# Side-chain preferences of a minibinder against trans-aconitate 2-methyltransferase

A surface rich in glycine and other small residues poses a mixed chemical problem: its exposed backbone presents both flat faces to cover and polar groups that need hydrogen-bond partners once water is displaced. The site considered here, on trans-aconitate 2-methyltransferase from Pseudomonadota, combined such loops and strands with helices bearing aromatic and aliphatic side chains.

Target sequence: MSHPAADDVIALYQDHAAAFEKLRGAHALIERAWLADFLGLMPAGAAPRVLDLGCGAGTPIARHLIEQGCHITGVDTSQPLLDIAQASFPEHRWIAADMRQFSCPDTFQGVIAWHSFFHLTPDDQRPMFARFRRLAAPGAALMFTSGPAQGHAIGQFEGRPLYHGSLDPAEYRQLLADNGFEVLRHVANDPNCGGATIWLARQAMAA

Starting minibinder, 76 residues: MSETVKVRRLAVSRDERGRKVVRGRLLVSIGRYPFDMEIVFVTAADDDQLDEKLASRARFVVAGAERHAARLELRS

This is the structural model for those sequences.
Amino acid sequence: MSHPAADDVIALYQDHAAAFEKLRGAHALIERAWLADFLGLMPAGAAPRVLDLGCGAGTPIARHLIEQGCHITGVDTSQPLLDIAQASFPEHRWIAADMRQFSCPDTFQGVIAWHSFFHLTPDDQRPMFARFRRLAAPGAALMFTSGPAQGHAIGQFEGRPLYHGSLDPAEYRQLLADNGFEVLRHVANDPNCGGATIWLARQAMAA
Amino acid sequence: MSETVKVRRLAVSRDERGRKVVRGRLLVSIGRYPFDMEIVFVTAADDDQLDEKLASRARFVVAGAERHAARLELRS
Repeated sequence: MSHPAADDVIALYQDHAAAFEKLRGAHALIERAWLADFLGLMPAGAAPRVLDLGCGAGTPIARHLIEQGCHITGVDTSQPLLDIAQASFPEHRWIAADMRQFSCPDTFQGVIAWHSFFHLTPDDQRPMFARFRRLAAPGAALMFTSGPAQGHAIGQFEGRPLYHGSLDPAEYRQLLADNGFEVLRHVANDPNCGGATIWLARQAMAA
Repeated sequence: MSETVKVRRLAVSRDERGRKVVRGRLLVSIGRYPFDMEIVFVTAADDDQLDEKLASRARFVVAGAERHAARLELRS
């Protein structure tokens, strides 16, 4: 079934992809400390497989993880951003898909959704935790950003709705626990990371 | 790149569970691109902290708007 509004959003982002990548590439990596914590949870040795949900053009998040030895599978709806990622990182996987419906026979030692997950509505966010569970290998790291409290922001971007949604932190904790994740670190409005609200969790180890 | 950020509390109410709900409006101009956003969030904060909590929430939203505006600057 066709989704004309989603197609229009994809075309809009296609028009702007190169400009976005240029601006992101000029900034220092403020996420470094959190990415180091994320990396530190994964097994030493062979290249860990990491799923990057909402990966864009692969920068700065996937690029940093690649530089640290990870193999990236990046998922995004924007083909122009994925084309940039493919050209930049041809030995990694870049998949055009909606994270709400993405499936894969592989599991990953790390799953990250950086500045992407909170664009889903609350009703779309809740089922994602079971999806995280299915995609995570035993002991895998999970890191995602959210809003700091239950709420939303609604506005316009070139005439189209722009949406950020967040569940109550207590509900995120419950969803994580129900799906086998232990929260290791959570910071709301981290001043050392651009004010981001971050969740770092670990999938239960197999017995 | 951010030039002007204005946030105003519009209403405070309670939801069905008695939780405090704040509604605000965020007007931000980043370069030449105006953004007009409604912000709604639940909080346990005391009434004298609500404007501070709204400002903090608005800062999160502004960071996303800065990313969008940066992409648009390369089109005349």

All structures and binding outcomes below were predicted by computation, and none was measured. In the starting model, the binder's third strand paired with the target backbone at Gln150, His152 and Ile154, while its helix lay across the neighbouring surface. Each round introduced one mutation into the binder and compared the variant with the running best from which it was made.

## 1. Arg19 to Ser

With Arg19 to Ser included, the binder was predicted to underperform the running best, here the starting design. On the binder's second strand, Arg19 had formed a hydrogen bond to target Gln150 and a salt bridge to Asp168. Serine is too short and uncharged to offer the same pairing, but the variant could not be placed reliably, so this explanation remained tentative. The mutation was discarded.

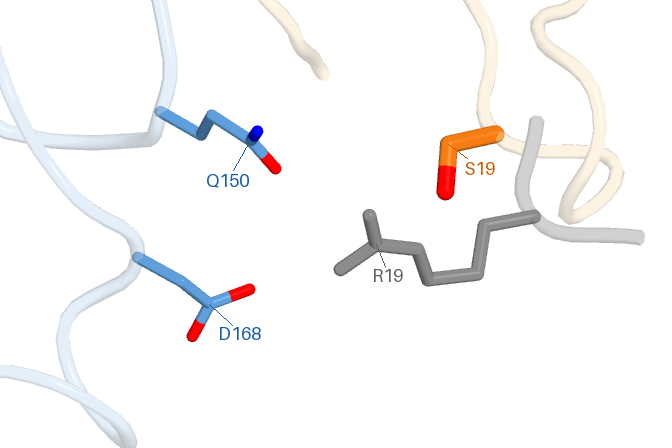
Arg19 to Ser, with the old side chain in gray, the new one in orange, and target Gln150 and Asp168 in blue. Throughout, dashed lines are the polar contacts of just the one model drawn; some don't hold up in repeat predictions, and the text doesn't count them.

## 2. Arg75 to Leu

Against the running best, Arg75 to Leu was predicted to give a better binder. At the C-terminal end of the binder's helix, arginine had found no lasting partner, whereas leucine rested against target Pro80 and Leu81. Covering this nonpolar patch with an aliphatic side chain plausibly accounted for the gain. Leu75 was carried forward.

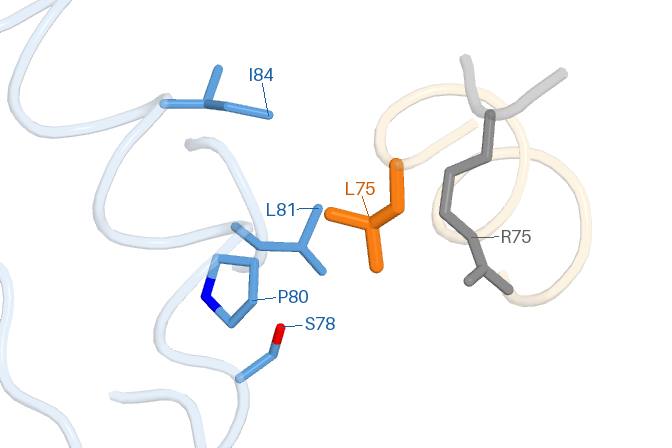
Arg75 to Leu near target Ser78, Pro80, Leu81 and Ile84, with the old binder superposed on the new pose.

## 3. Arg67 to Ser

For predicted binding to the target, Arg67 to Ser was neutral. Arg67, in the binder's helix, had lain against target His115 and donated hydrogen bonds to the backbone of Gly54 and His115. Serine only grazed target Arg24 and His115. The arginine's bonds may have done little more than repay the cost of removing water from its charge. Arg67 was retained.

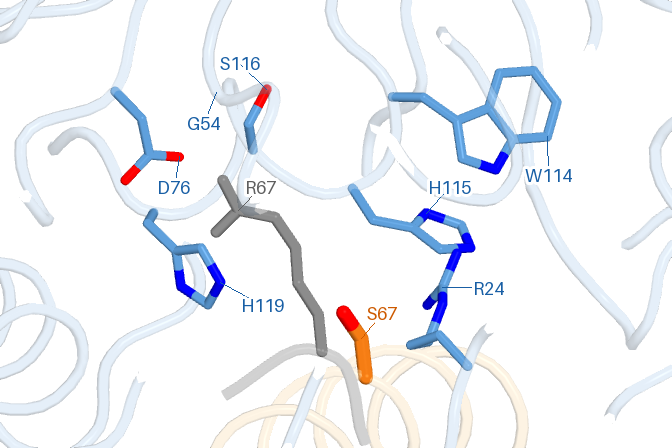
Arg67 to Ser among target residues including Arg24, Gly54, Asp76 and His115.

## 4. Arg19 to Ser, with Leu75 present

Repeated in the Leu75 design, Arg19 to Ser likely made the binder neither tighter nor looser than the running best, according to the prediction. Here Arg19 merely brushed target Gln150, and serine made no persistent contact. The salt bridge to target Asp168 was already absent, which may explain why the mutation cost less than in round 1. It was not adopted.

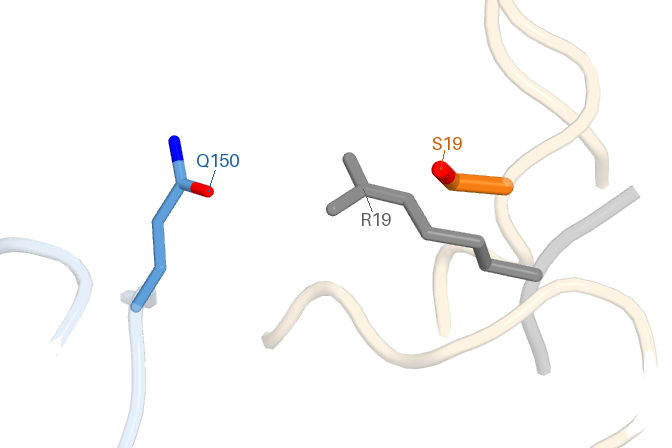
Arg19 to Ser beside target Gln150.

## 5. Arg9 to Leu

Arg9 to Leu seemed to leave computed affinity for the target where it was. Neither side chain engaged the target consistently from this position on the binder's first strand. Although the binder shifted on the target, leucine apparently found no nonpolar patch to cover, in contrast to round 2. The running best was unchanged.

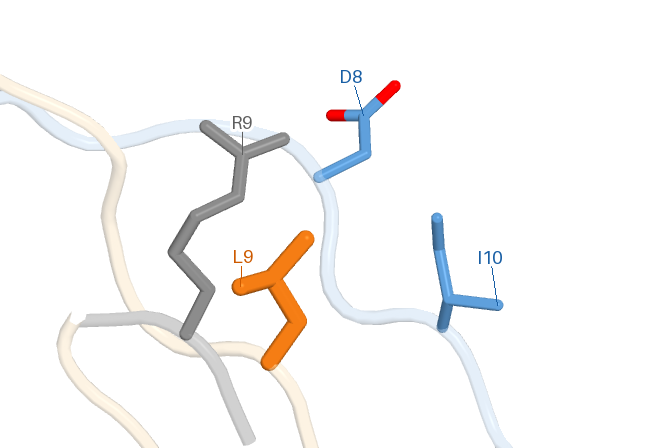
Arg9 to Leu, shown with target Asp8 and Ile10.

## 6. Glu3 to Asp

With Glu3 to Asp in place, the binder was expected to track the running best closely. Glu3, on the first strand, had lacked a stable target contact, while the shorter aspartate lay against target Arg24 and formed a salt bridge with it. Ion pairs often yield little net energy when water competes for both charges, which may have applied here. Glu3 was kept.

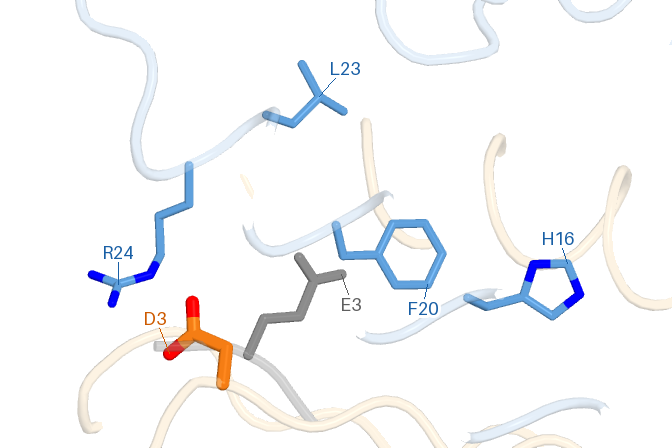
Glu3 to Asp near target His16, Phe20, Leu23 and Arg24.

## 7. Arg57 to Gly

Compared with the running best, Arg57 to Gly was predicted to give a far poorer binder. From the binder's helix, Arg57 had covered target Pro148 and Gly151 and hydrogen-bonded to Ser166 and the backbone of Ala149 and Gly151. No dependable binding geometry emerged for the variant. Glycine removes the whole side chain and also tends to destabilize helices, and either effect could have contributed. The mutation was rejected.

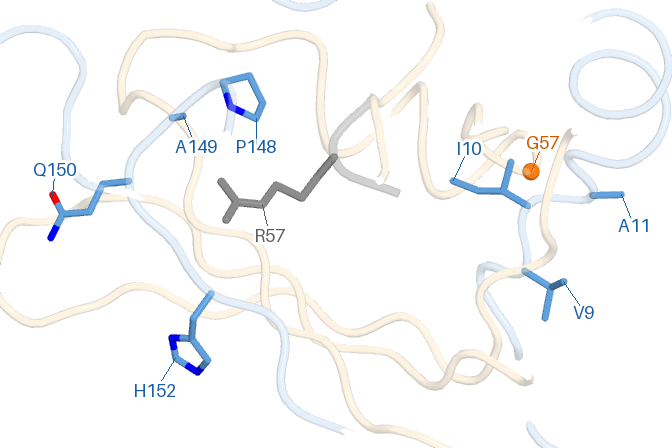
Arg57 to Gly, with the variant overlaid on the earlier design's pose near target Pro148, Ala149, Gln150 and His152.

## 8. Arg8 to Tyr

In terms of modelled binding, Arg8 to Tyr was neutral. Arg8, on the first strand, had made no sustained contact, whereas tyrosine leaned on target Val9. The binder also repositioned, and its His68 came against target Phe157. These added contacts were apparently too slight to matter, or were offset by the movement. The mutation was not carried forward.

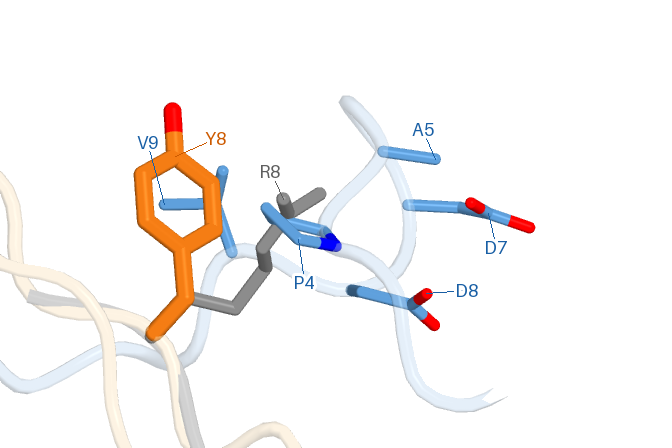
Arg8 to Tyr alongside target Pro4, Ala5, Asp7, Asp8 and Val9.

## 9. Glu66 to Arg

By prediction, Glu66 to Arg likely made the design a tighter binder than the running best. Glu66, in the binder's helix, had no regular partner, and arginine only just reached target Gly194. Elsewhere, binder Arg71 gained a hydrogen bond to the backbone of target Gly54. So light a direct contact did not readily explain the gain, which may have arisen from the charge reversal or from better seating of the helix. Arg66 joined Leu75 in the running best.

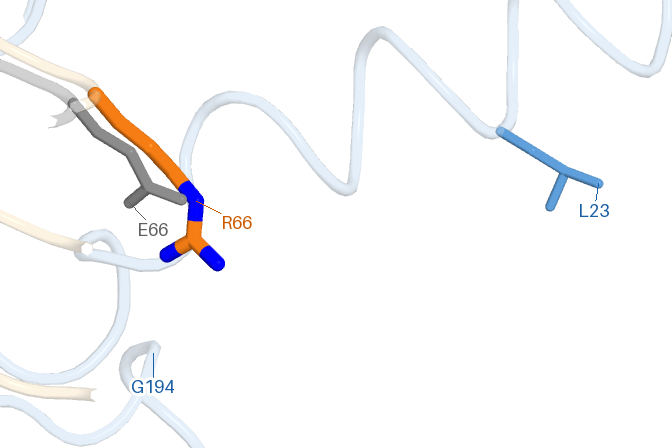
Glu66 to Arg, shown with target Leu23 and Gly194.

## 10. Arg57 to Phe

Arg57 to Phe appeared to leave predicted affinity for the target far higher. Phenylalanine gave up the arginine's hydrogen bonds to target Ala149, Gly151 and Ser166, but extended its close packing from Pro148 and Gly151 to Ala149 and His152.

The pose changed as well. Binder Ser56 gained a backbone hydrogen bond to target Asn189, and binder Phe60 settled against target Gly165 and Ser166. Binder Arg67 and Arg71 lost their bonds to the backbone of target Trp114 and Gly54, respectively.

Together with round 7, this suggested that position 57 rewarded surface coverage more than hydrogen bonding. Glycine offered no cover, arginine a flexible and charged one, and phenylalanine a rigid face suited to proline and flat peptide groups. Phe57 was carried forward.

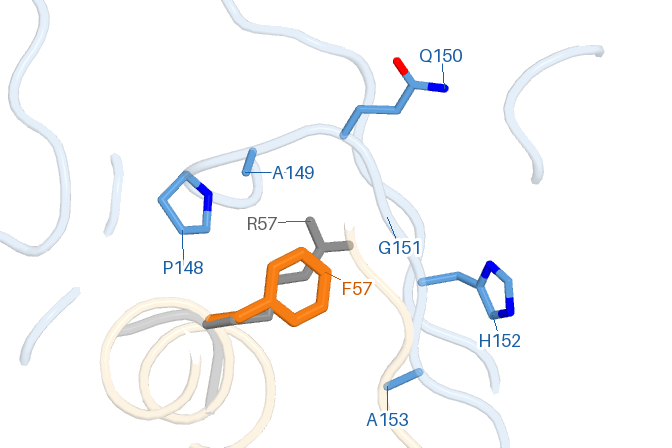
Arg57 to Phe beside target Pro148 through Ala153, with the old binder superposed on the new pose.

## 11. Lys6 to Ile

Carrying Lys6 to Ile, the binder was predicted to stay level with the running best. Neither residue held a contact with the target from this first-strand position, consistent with the lack of effect. Binder Phe60 lost touch with target Gly165, and binder Ala63 with target His115, at no evident cost. Lys6 was retained.

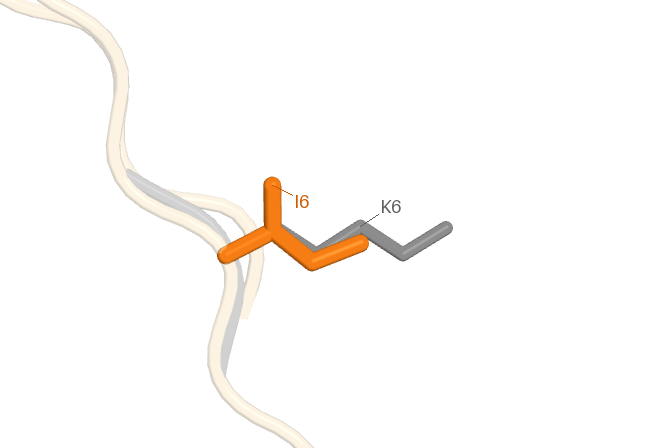
Lys6 to Ile, with the old binder overlaid on the new pose and no target residue near enough to be drawn.

## 12. Val5 to Met

Against the running best, Val5 to Met was predicted to leave binding essentially unchanged. Val5, on the first strand, had skimmed target Tyr13, and methionine established no lasting contact despite its length. Binder Phe60 again parted from target Gly165. The valine contact was probably too marginal for its loss to register. Methionine was not adopted.

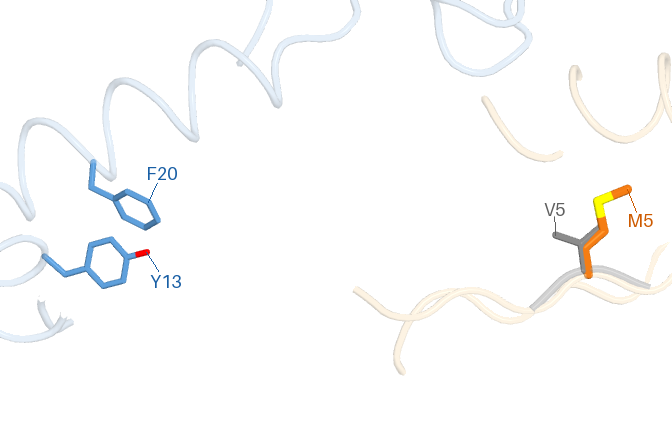
Val5 to Met near target Tyr13 and Phe20.

## 13. Val5 to Ile

For computed binding to the target, Val5 to Ile was neutral. Isoleucine preserved the glancing contact with target Tyr13 and lightly met Gln14, while binder Arg66 lost a hydrogen bond to the backbone of target Gly194. The similar results for valine, methionine and isoleucine suggested a peripheral position with little to gain from extra nonpolar bulk. Val5 stayed.

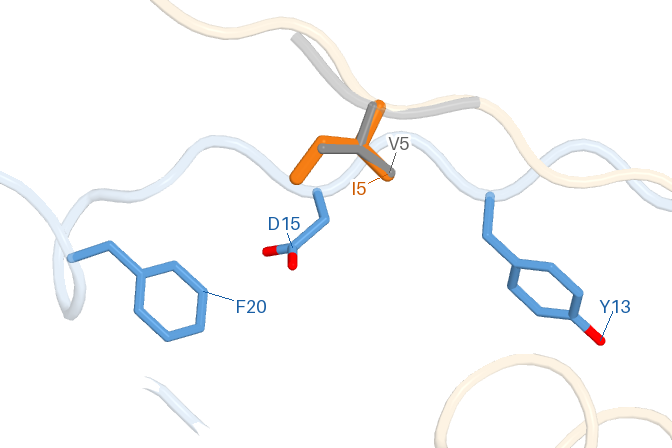
Val5 to Ile near target Tyr13, Asp15 and Phe20.

## 14. Phe60 to Ser

Phe60 to Ser likely made the modelled binder neither tighter nor looser than the running best. Projecting from the binder's helix, Phe60 had nestled among target Phe118, Ser146 to Pro148, and His164 to Ser166. Serine instead hydrogen-bonded to target Thr197 and the backbone of Ser146, and its own backbone bonded to target His164. Binder Val61 lost its backbone bond to that histidine.

Polar bonds may have compensated for the missing ring, since this pocket offered both kinds of partner. Extensive contact thus did not necessarily make a residue indispensable. Phe60 was kept.

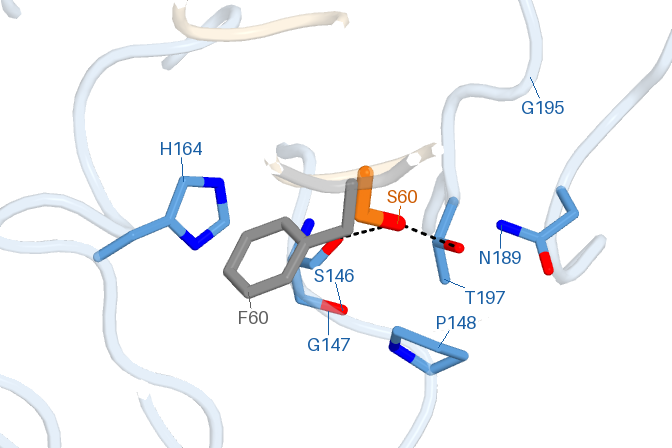
Phe60 to Ser among target residues including Ser146, Gly147, Pro148, His164 and Thr197.

## 15. Glu38 to Arg

Glu38 to Arg seemed to leave expected affinity where it was. On the binder's third strand, both residues made the same main-chain hydrogen bond with the backbone of target Ile154, although binder Phe60 lost contact with target Gly165. Because the strand pairing did not involve the side chain, it could presumably tolerate even a reversed charge. Glu38 was retained.

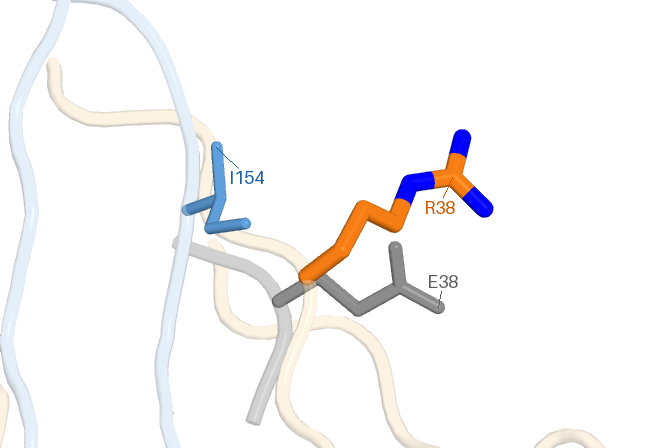
Glu38 to Arg beside target Ile154.

## 16. His68 to Phe

With His68 to Phe included, the binder was predicted to perform much like the running best. His68, in the binder's helix, had hydrogen-bonded to target His119 and rested against Leu162. Phenylalanine gave up that bond but contacted both target Leu162 and Phe157, while binder Phe60 separated from target Gly165. The exchange of a polar bond for aromatic contact appeared roughly even, and His68 was kept.

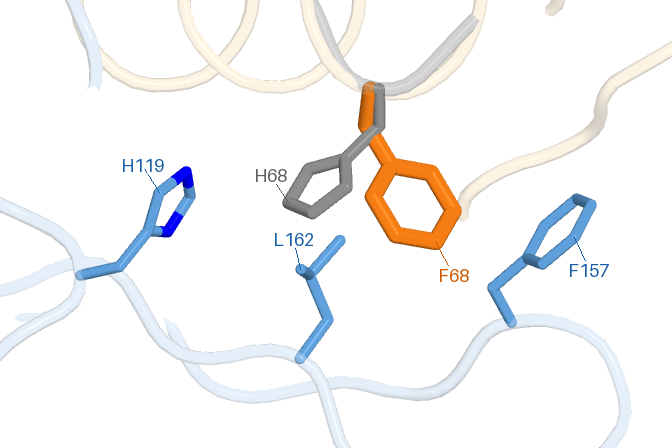
His68 to Phe with target His119, Phe157 and Leu162.

## The best design and what the predictions favored

The best design of the series combined Arg75 to Leu, Glu66 to Arg and Arg57 to Phe. It was predicted to bind far better than the starting design, and its interface was modelled with confidence.

Final sequence: MSETVKVRRLAVSRDERGRKVVRGRLLVSIGRYPFDMEIVFVTAADDDQLDEKLASFARFVVAGARRHAARLELLS

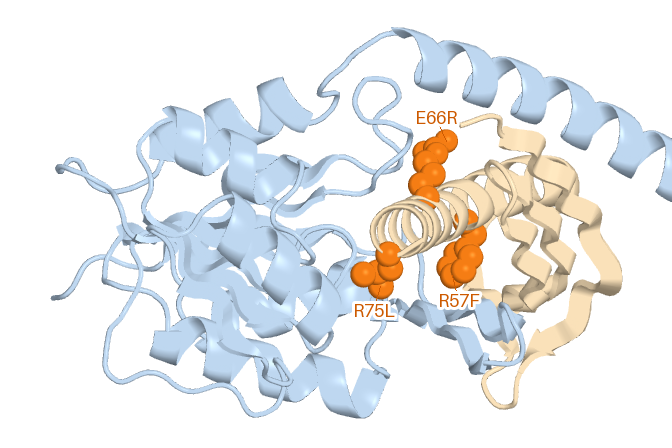
The whole final complex, with the target in pale blue, the binder in pale orange and the side chains that differ from the start as orange spheres.

The favored interface rested on a paired strand and a helix. Binder Asp36, Glu38, Val40 and Val42 bonded backbone to backbone with target Gln156, Ile154, His152 and Gln150, respectively, while binder Tyr33, Pro34, Phe35 and Met37 covered the region around target Phe157 and Leu162. From the helix, Arg67 and Arg71 formed salt bridges with target Asp76, and Arg66 lay against target Phe20 and bonded to the backbone of Gly194. Of the paired strand's positions, only 38 was varied.

Among the binder side chains tested, the predictions favored, above all, an aromatic ring at position 57 over target Pro148 to His152. They also favored leucine at 75 against target Pro80 and Leu81, and arginine over glutamate at 66. Positions 60 and 68 accepted either phenylalanine or the hydrogen-bonding residue examined, and 67 tolerated serine in an earlier background. First-strand mutations brought no predicted benefit, even when they added contacts. The predictions argued against shortening Arg19 where it bridged to target Asp168 and, most strongly, against glycine at position 57.